# Minibinder design against a bacterial Lar family restriction alleviation protein

Target sequence: MLNKSSSFMCPVCGYPDLNEAPYDSFGCATYSICPCCGTEFGYDDSEVSHSVLREKWVNGGMKWWSEYLPSSTNWNPVRQLEEAGLASGK

Starting binder sequence: SEEEEDKRLQEIYEEELLALRVILSGYSMEEKAIRELIEKSKSSKKRAELEEELAAVKAKAAEVRAIRRKVQQKLDIVLARRMKRAAAAQ

Here is the predicted structure of the unmutated complex.
């Protein structure tokens, strides 16, 4: 976003515009929080798989999590999952 | 300008988040080491002592995550402000 195009995809909900990668180049969790699904990488996913977290988010209504970083006006969580390759059957 | 100040604030908060990530990674490594000792322990007394130690480390990590969450909220506010300005400029 700042000096270079840094855009990372959330492995839980498919949100495509994370400002910080969930894991660094060594595979270490960054403790960043996805504004869309609220997953804290290194904490929420330490004992629970991303697919289980995704099921919880979907079953909870696919709600936008962040109070401070709003979604775009035309945000569509179903399309987000589809574009990320995370829709049903995966 | 407002944009230049927001860029500076973003850099400050990102540096703070990085420092907090290092601390959390240290706790994560310590927790893993204690869990491995618990798995290898044959003594119920030793396991109980290790579980108490693990709980103490987890409590410290939770305090640092709470601090990290507050810094993340400040960063999210700055990011939202920058996104709104960028959208208005298009």
């Amino acid at each position: 976003m700042l000096n270079k195009s840094s855009s990372f995809m959330c492995p839980v909900c498919g949100y495509p515009d994370l400002n910080e990668a969930p894991y660094d180049s060594f595979g270490c969790a960054t403790y960043s929080i996805c504004p869309c699904c609220g997953t804290e990488f290194g904490y929420d996913d330490s004992e629970v798989s991303h697919s289980v977290l995704r099921e919880k988010w979907v079953n909870g209504g696919m709600k936008w999590w962040s109070e401070y970083l709003p979604s775009s006006t035309n945000w569509n969580p179903v399309r987000q999952l589809e574009e990320a390759g995370l829709a049903s059957g995966k | 300008s407002e944009e230049e100040e927001d860029k500076r604030l973003q850099e400050i908060y990102e540096e703070e988040l990085l420092a907090l990530r290092v601390i959390l990674s240290g706790y994560s490594m310590e927790e893993k080491a204690i869990r491995e000792l618990i798995e290898k322990s044959k003594s119920s007394k030793k396991r109980a002592e290790l579980e108490e130690e693990l709980a103490a480390v987890k409590a410290k990590a939770a305090e640092v995550r709470a601090i990290r969450r507050k810094v993340q909220q400040k960063l999210d506010i700055v990011l939202a402000r920058r996104m709104k300005r960028a959208a208005a400029a298009q």

All structures and effects on binding described here were predicted by computation, and none was measured.

## 1. p.Gln73Glu

Gln73, in helix 2 of the binder, lay against target Tyr68. Introducing p.Gln73Glu left the predicted affinity about the same, so the starting design was kept. Glu73 still met Tyr68, although binder Asp76 lost its contact with that residue. The similar shapes of glutamine and glutamate probably mattered more than the added charge.

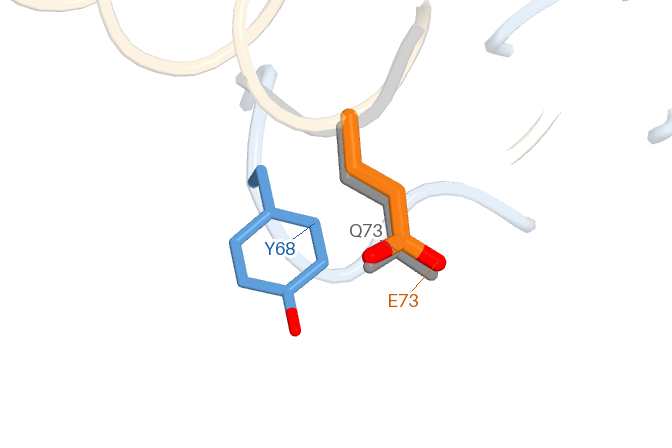
The p.Gln73Glu mutation beside target Tyr68, with the old side chain gray, the new one orange and the target residue blue. Each close-up shows one of several predicted models, with close polar atoms joined by dashes; the text counts only contacts that most of the models share.

## 2. p.Gln10Ile + p.Asp76Asn

Gln10 in binder helix 1 grazed target Leu2, while Asp76 in helix 2 rested on target Tyr68 and Leu69. This variant was predicted to fall far short of the best design so far. No reliable binding arrangement emerged, and the effects of a hydrophobic residue at 10 and a lost charge at 76 could not be separated.

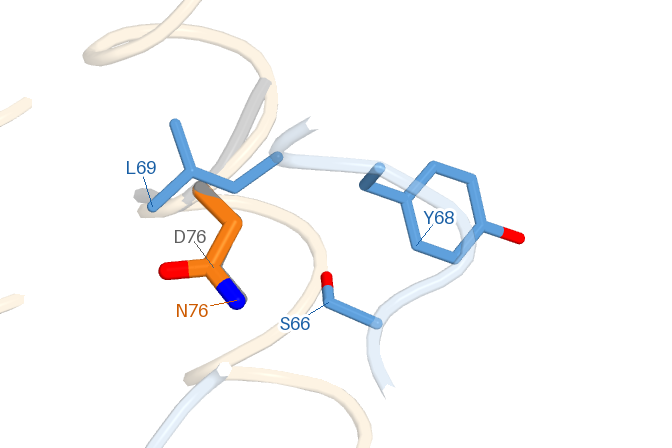
The p.Asp76Asn mutation with target Ser66, Tyr68 and Leu69.

## 3. p.Ile77Phe

Binder Ile77, in helix 2, touched target Tyr68. The p.Ile77Phe mutation likely made a looser binder, according to the prediction. Its placement was uncertain, but the larger, flat ring may have fitted against the tyrosine less well than isoleucine did.

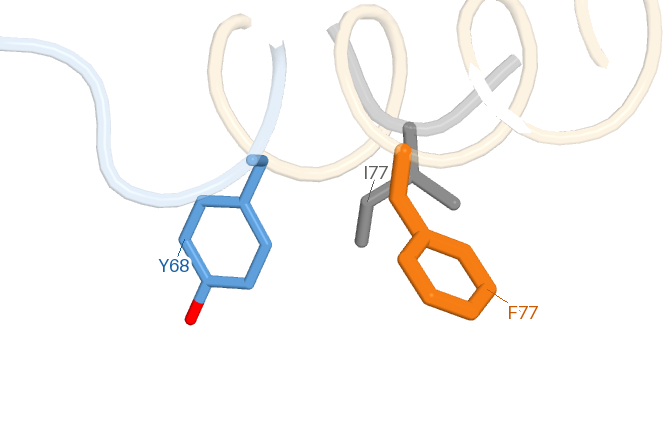
The p.Ile77Phe mutation with target Tyr68.

## 4. p.Arg65Asp

Binder Arg65, in helix 2, leaned on Tyr43 in a target loop. The p.Arg65Asp mutation was predicted to disfavor complex formation, and gave no dependable structure of the complex. Aspartate may have been too short to reach Tyr43, and nearby target Glu40 may have repelled it.

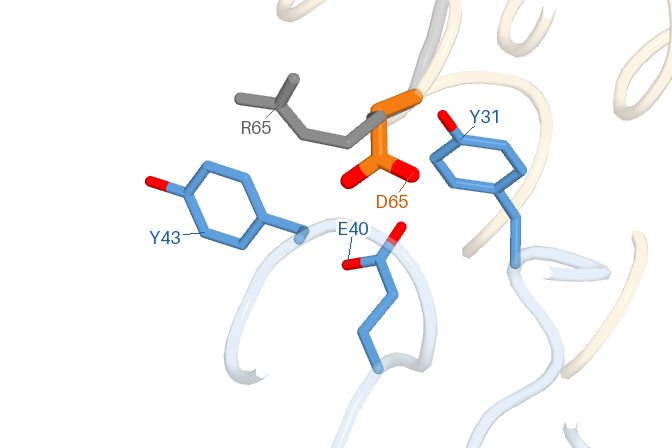
The p.Arg65Asp mutation overlaid on the earlier pose, with target Tyr31, Glu40 and Tyr43.

## 5. p.Leu79Val

Binder Leu79, in helix 2, only brushed target Asn19 and Leu69. Introducing p.Leu79Val decreased the predicted affinity and left the new contacts unresolved. Valine's shorter reach and weaker preference for helices could both have contributed.

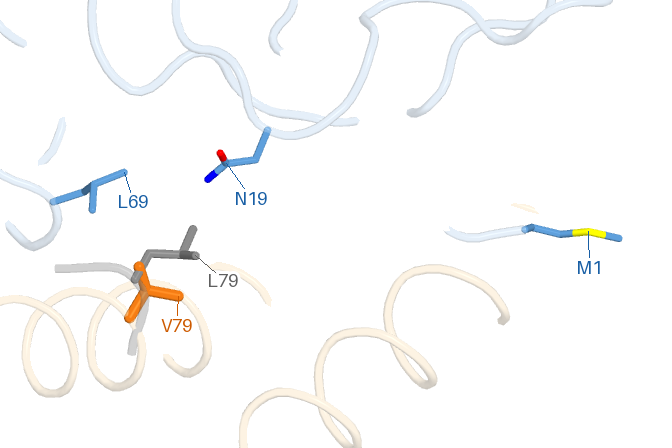
The p.Leu79Val mutation with target Met1, Asn19 and Leu69.

## 6. p.Arg21Pro + p.Ala80Leu

Arg21 in binder helix 1 sat against target Thr30, and Ala80 in helix 2 lightly touched target Tyr68, Leu69 and Pro70. In the modelling, this variant greatly underperformed the best design so far and could not be placed reliably. Proline may have distorted the helix at the interface, or leucine may have crowded the target loop, but neither was tested alone.

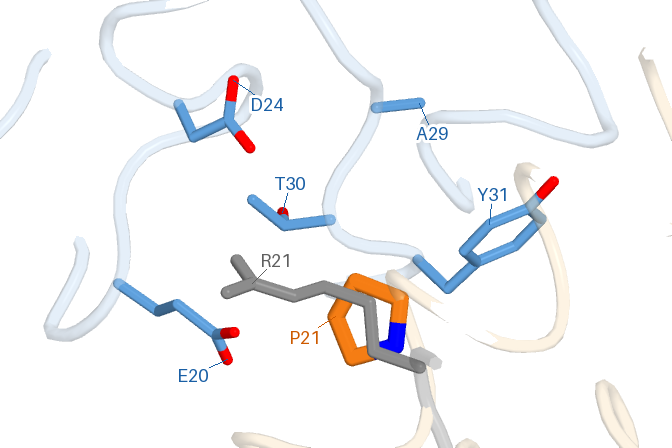
The p.Arg21Pro mutation overlaid on the earlier pose, with target Glu20, Thr30 and Tyr31.

## 7. p.Arg68Ile

Binder Arg68, in helix 2, formed a salt bridge with target Glu20, hydrogen-bonded to the backbone of target Thr30 and Tyr31, and lay against Tyr31. With p.Arg68Ile, the binder was expected to bind more loosely. The new geometry was unclear, but the likely cause was that isoleucine's side chain could supply neither the charge nor the hydrogen bonds.

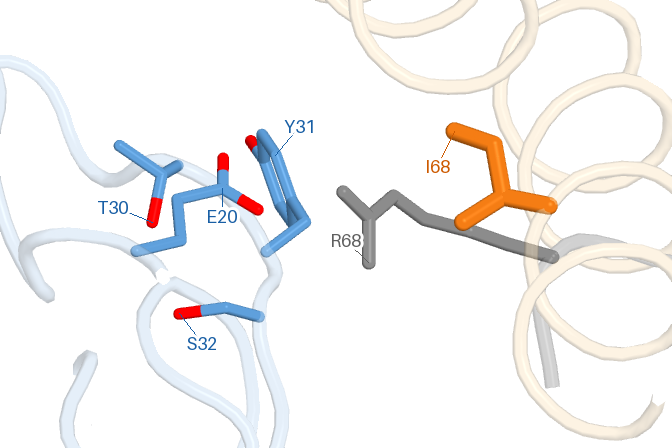
The p.Arg68Ile mutation with target Glu20, Thr30, Tyr31 and Ser32.

## 8. p.Arg65Pro

This variant again replaced binder Arg65, which touched target Tyr43. The p.Arg65Pro mutation was predicted to strongly disfavor complex formation, with no well-defined bound structure. Proline probably cost the long side chain's contact, as aspartate had, and also disturbed helix 2. The starting sequence remained the best design so far.

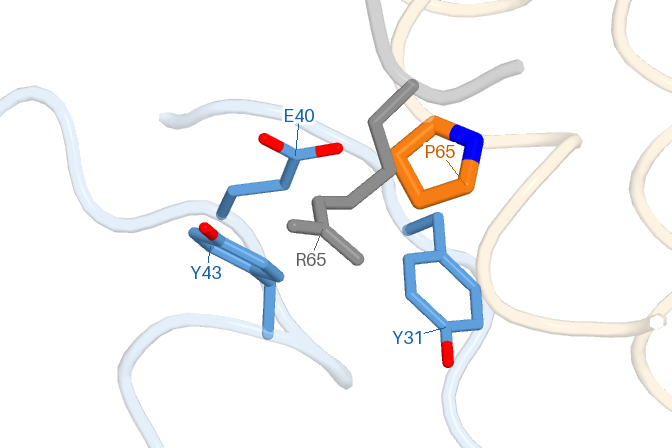
The p.Arg65Pro mutation with target Tyr31, Glu40 and Tyr43.

## 9. p.Ala19Pro

Binder Ala19, in helix 1, had no consistent contact with the target. Introducing p.Ala19Pro increased the predicted affinity, and the mutation was carried forward.

Pro19 made no consistent contact either, but the binder shifted on the target. Binder Leu24 and Ala61 now reached target Tyr43, and binder Arg35 formed a salt bridge with target Glu47, while binder Arg68 stopped packing against target Tyr31. Proline, which lacks a backbone amide hydrogen, may have acted indirectly by bending helix 1.

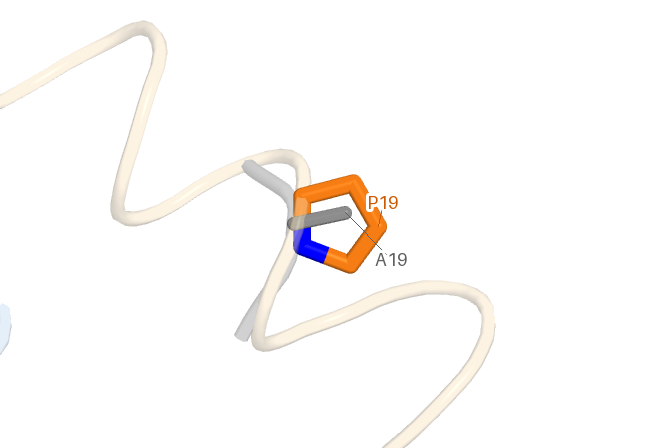
The p.Ala19Pro mutation, with no target residue close enough to draw.

## 10. p.Glu31Arg

Binder Glu31, in helix 1, made only glancing contact with target Tyr43. The p.Glu31Arg variant was predicted to underperform the best design so far and was dropped.

Arg31 hydrogen-bonded to target Tyr31 and binder Arg65 met target Glu40, while binder Leu24 and Ala61 left Tyr43. This trade did not clearly explain the result. A positive charge one turn from binder Arg35 may have been unfavorable within the helix.

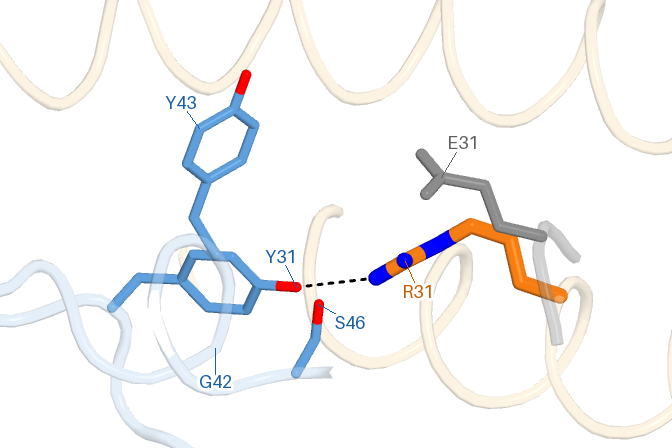
The p.Glu31Arg mutation with target Tyr31, Gly42, Tyr43 and Ser46.

## 11. p.Gln73Val

Binder Gln73 still rested on target Tyr68. The p.Gln73Val mutation made the modelled binder neither tighter nor looser, and was not kept. Val73 preserved the Tyr68 contact, which apparently needed no polar group.

Binder Arg65 and Arg68 gained packing against target Glu40 and Tyr31, respectively. Binder Leu24 and Ala61 lost target Tyr43, and Arg65 lost a salt bridge with target Asp44.

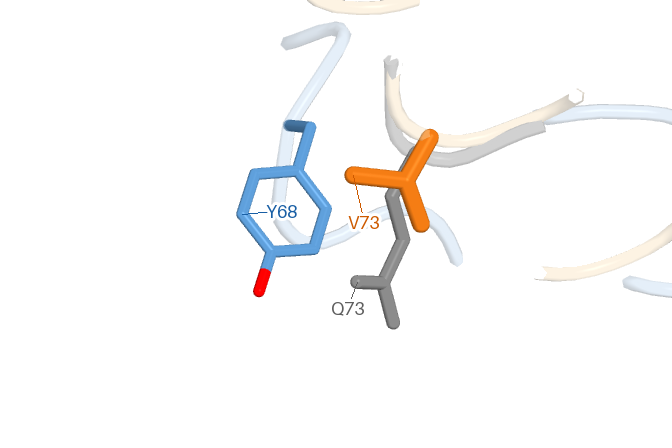
The p.Gln73Val mutation with target Tyr68.

## 12. p.Leu79Asn

In the best design so far, binder Leu79 was seated against target Asn19 and Leu69. The p.Leu79Asn mutation was computed to disfavor complex formation by a wide margin, and its contacts could not be assigned. Together with the valine result, this suggested that the site needed both leucine's length and its hydrophobicity.

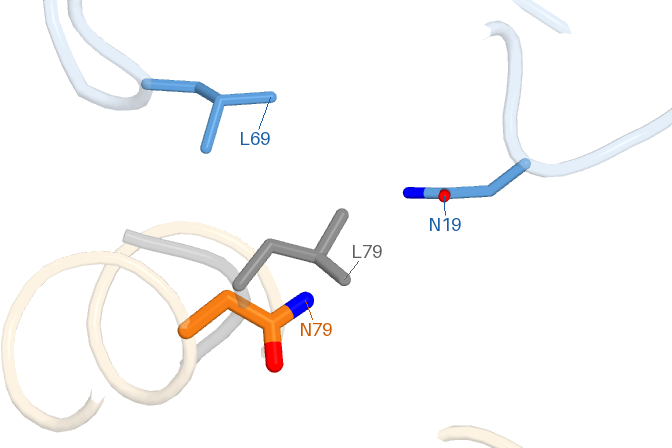
The p.Leu79Asn mutation with target Asn19 and Leu69.

## 13. p.Gln73Glu

Binder Gln73, against target Tyr68, was changed to glutamate, this time alongside Pro19. Introducing p.Gln73Glu left the predicted affinity essentially unchanged, and it was not retained. Glu73 stayed on Tyr68. Binder Leu24 and Ala61 again lost target Tyr43, and binder Arg65 its bridge to target Asp44, suggesting that these contacts contributed little.

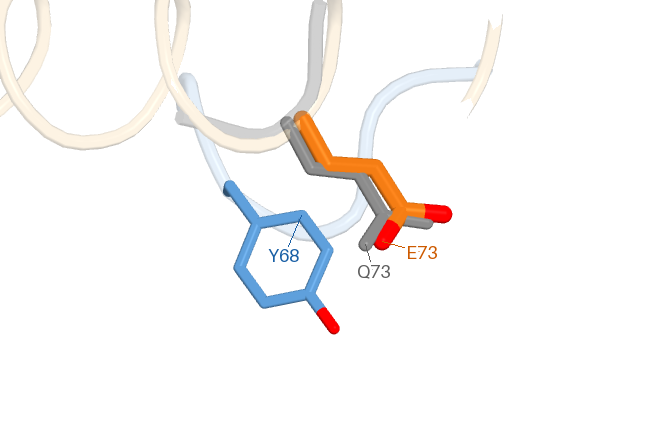
The p.Gln73Glu mutation with target Tyr68.

## 14. p.Leu24Trp + p.Ile77Trp

Leu24 in binder helix 1 contacted target Tyr31 and Tyr43, and Ile77 in helix 2 contacted target Tyr68. This variant was predicted to perform far worse than the best design so far, and yielded no trustworthy complex. Either tryptophan could have been too bulky. Crowding at 77 would agree with the phenylalanine result, but position 24 was not tested separately.

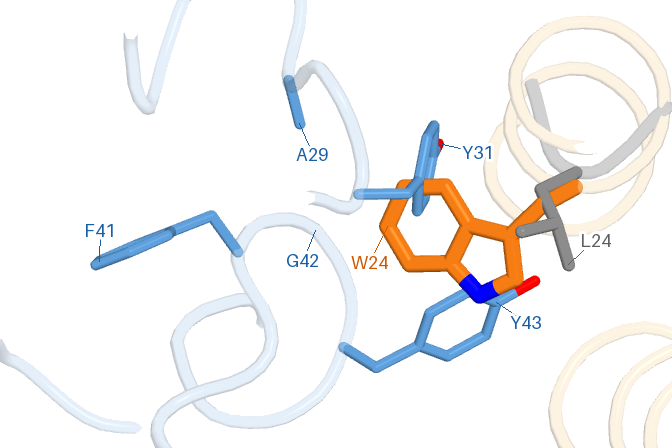
The p.Leu24Trp mutation overlaid on the earlier pose, with target Tyr31, Phe41 and Tyr43.

## 15. p.Glu11Ala + p.Arg35Lys

In binder helix 1, Glu11 had no lasting target contact and Arg35 formed a salt bridge with target Glu47. Together the mutations were predicted to make a tighter binder, and both were carried forward.

Ala11 likewise had no lasting contact, and Lys35 kept the bridge. Binder Arg68 regained its hydrogen bond to the target Thr30 backbone and its packing against target Tyr31. Binder Leu24 and Ala61 lost target Tyr43, and binder Arg65 lost target Asp44. Better seating of Arg68 may have helped, but neither mutation could be credited alone.

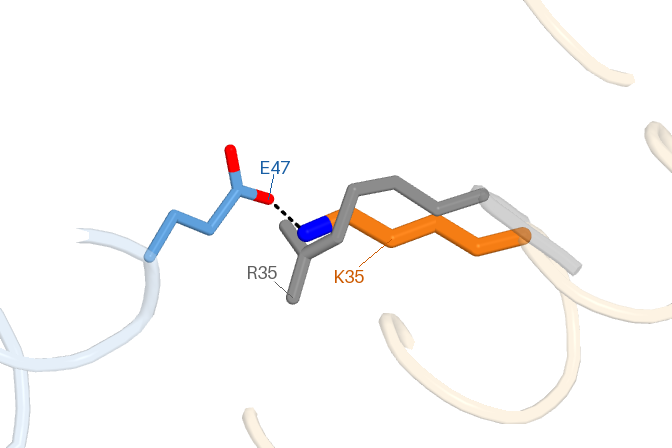
The p.Arg35Lys mutation with target Glu47.

## 16. p.Gln73Glu

In the updated binder, Gln73 continued to touch target Tyr68. The p.Gln73Glu mutation was predicted to leave complex formation about the same and was not adopted. Glu73 held that contact, and binder Arg65 gained one with target Glu40. Position 73 again seemed indifferent to a negative charge.

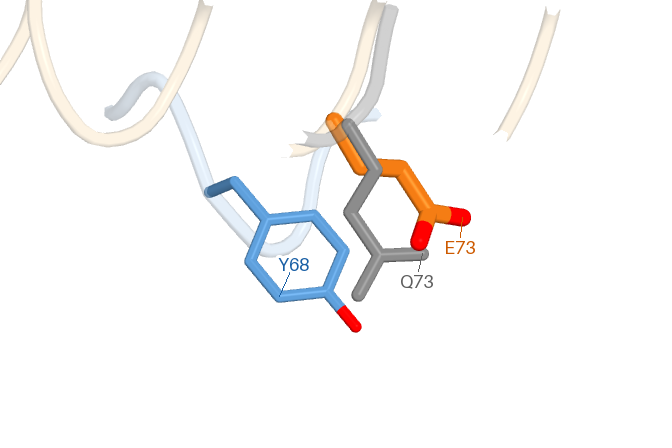
The p.Gln73Glu mutation next to target Tyr68.

## 17. p.Arg21Ser

Binder Arg21 now formed a salt bridge with target Glu20 as well as touching Thr30. Introducing p.Arg21Ser greatly increased the predicted affinity, and the mutation was kept.

Ser21 gave up the bridge but stayed against Thr30 and hydrogen-bonded to its backbone. Binder Arg68 gained contact with target Ser32, and binder Gln72 packed against target Ile33 and hydrogen-bonded to its backbone. Binder Arg69 lost its salt bridge with target Glu40. The small serine probably let the binder settle closer to the target strand running from Tyr31 to Ile33.

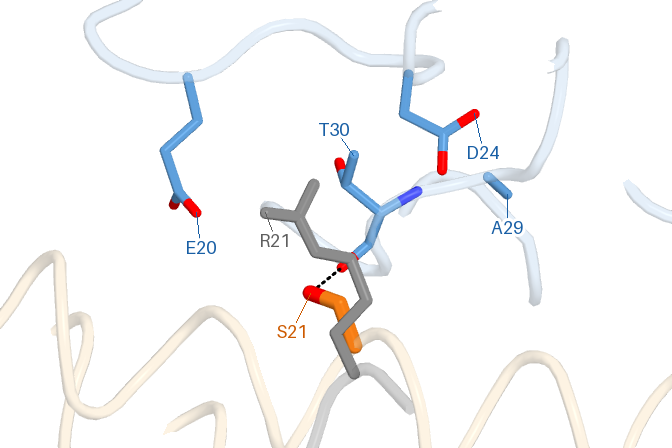
The p.Arg21Ser mutation with target Glu20, Asp24, Ala29 and Thr30.

## The final design and what the predictions favored

The best design overall carried p.Glu11Ala + p.Ala19Pro + p.Arg21Ser + p.Arg35Lys. It was predicted to bind far better than the starting design, with a confidently modelled interface.

Final binder sequence: SEEEEDKRLQAIYEEELLPLSVILSGYSMEEKAIKELIEKSKSSKKRAELEEELAAVKAKAAEVRAIRRKVQQKLDIVLARRMKRAAAAQ

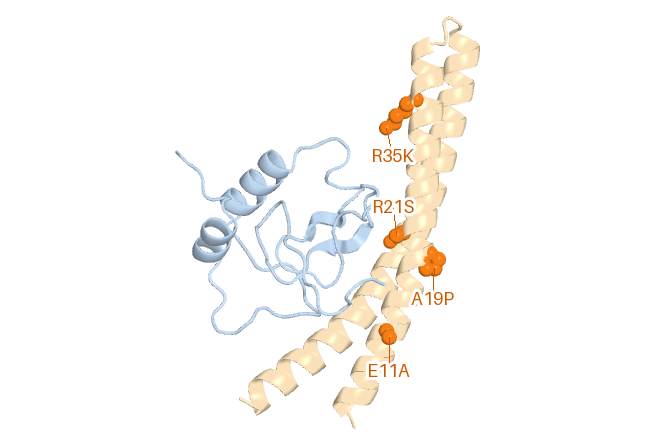
The whole final complex, with the target pale blue, the binder pale orange and the side chains that differ from the start as orange spheres.

The predictions favored hydrogen bonds to the target backbone between Thr30 and Ile33. These came from a small polar residue at binder position 21, glutamine at 72 and arginine at 68, which also paired with target Glu20. Nearby, binder Leu24 met target Tyr31, while the long, positive Arg65 met target Tyr31, Tyr43 and Glu40. Either arginine or lysine at binder position 35 could pair with target Glu47.

Binder Asp76, Ile77, Leu79, Ala80 and Met83 covered the target loop at Tyr68 and Leu69, where the predictions preferred isoleucine at 77 and leucine at 79. Binder Gln10 and Glu14 added hydrogen bonds to target Asn19. Position 73 accepted glutamine, glutamate or valine about equally.

The binder changes that the predictions argued against were aspartate or proline at 65, isoleucine at 68, arginine at 31, an aromatic ring at 77, and a shorter or polar residue at 79. Proline's effect depended on its location: it was favored at 19, off the contact surface, and strongly disfavored at 65, within it.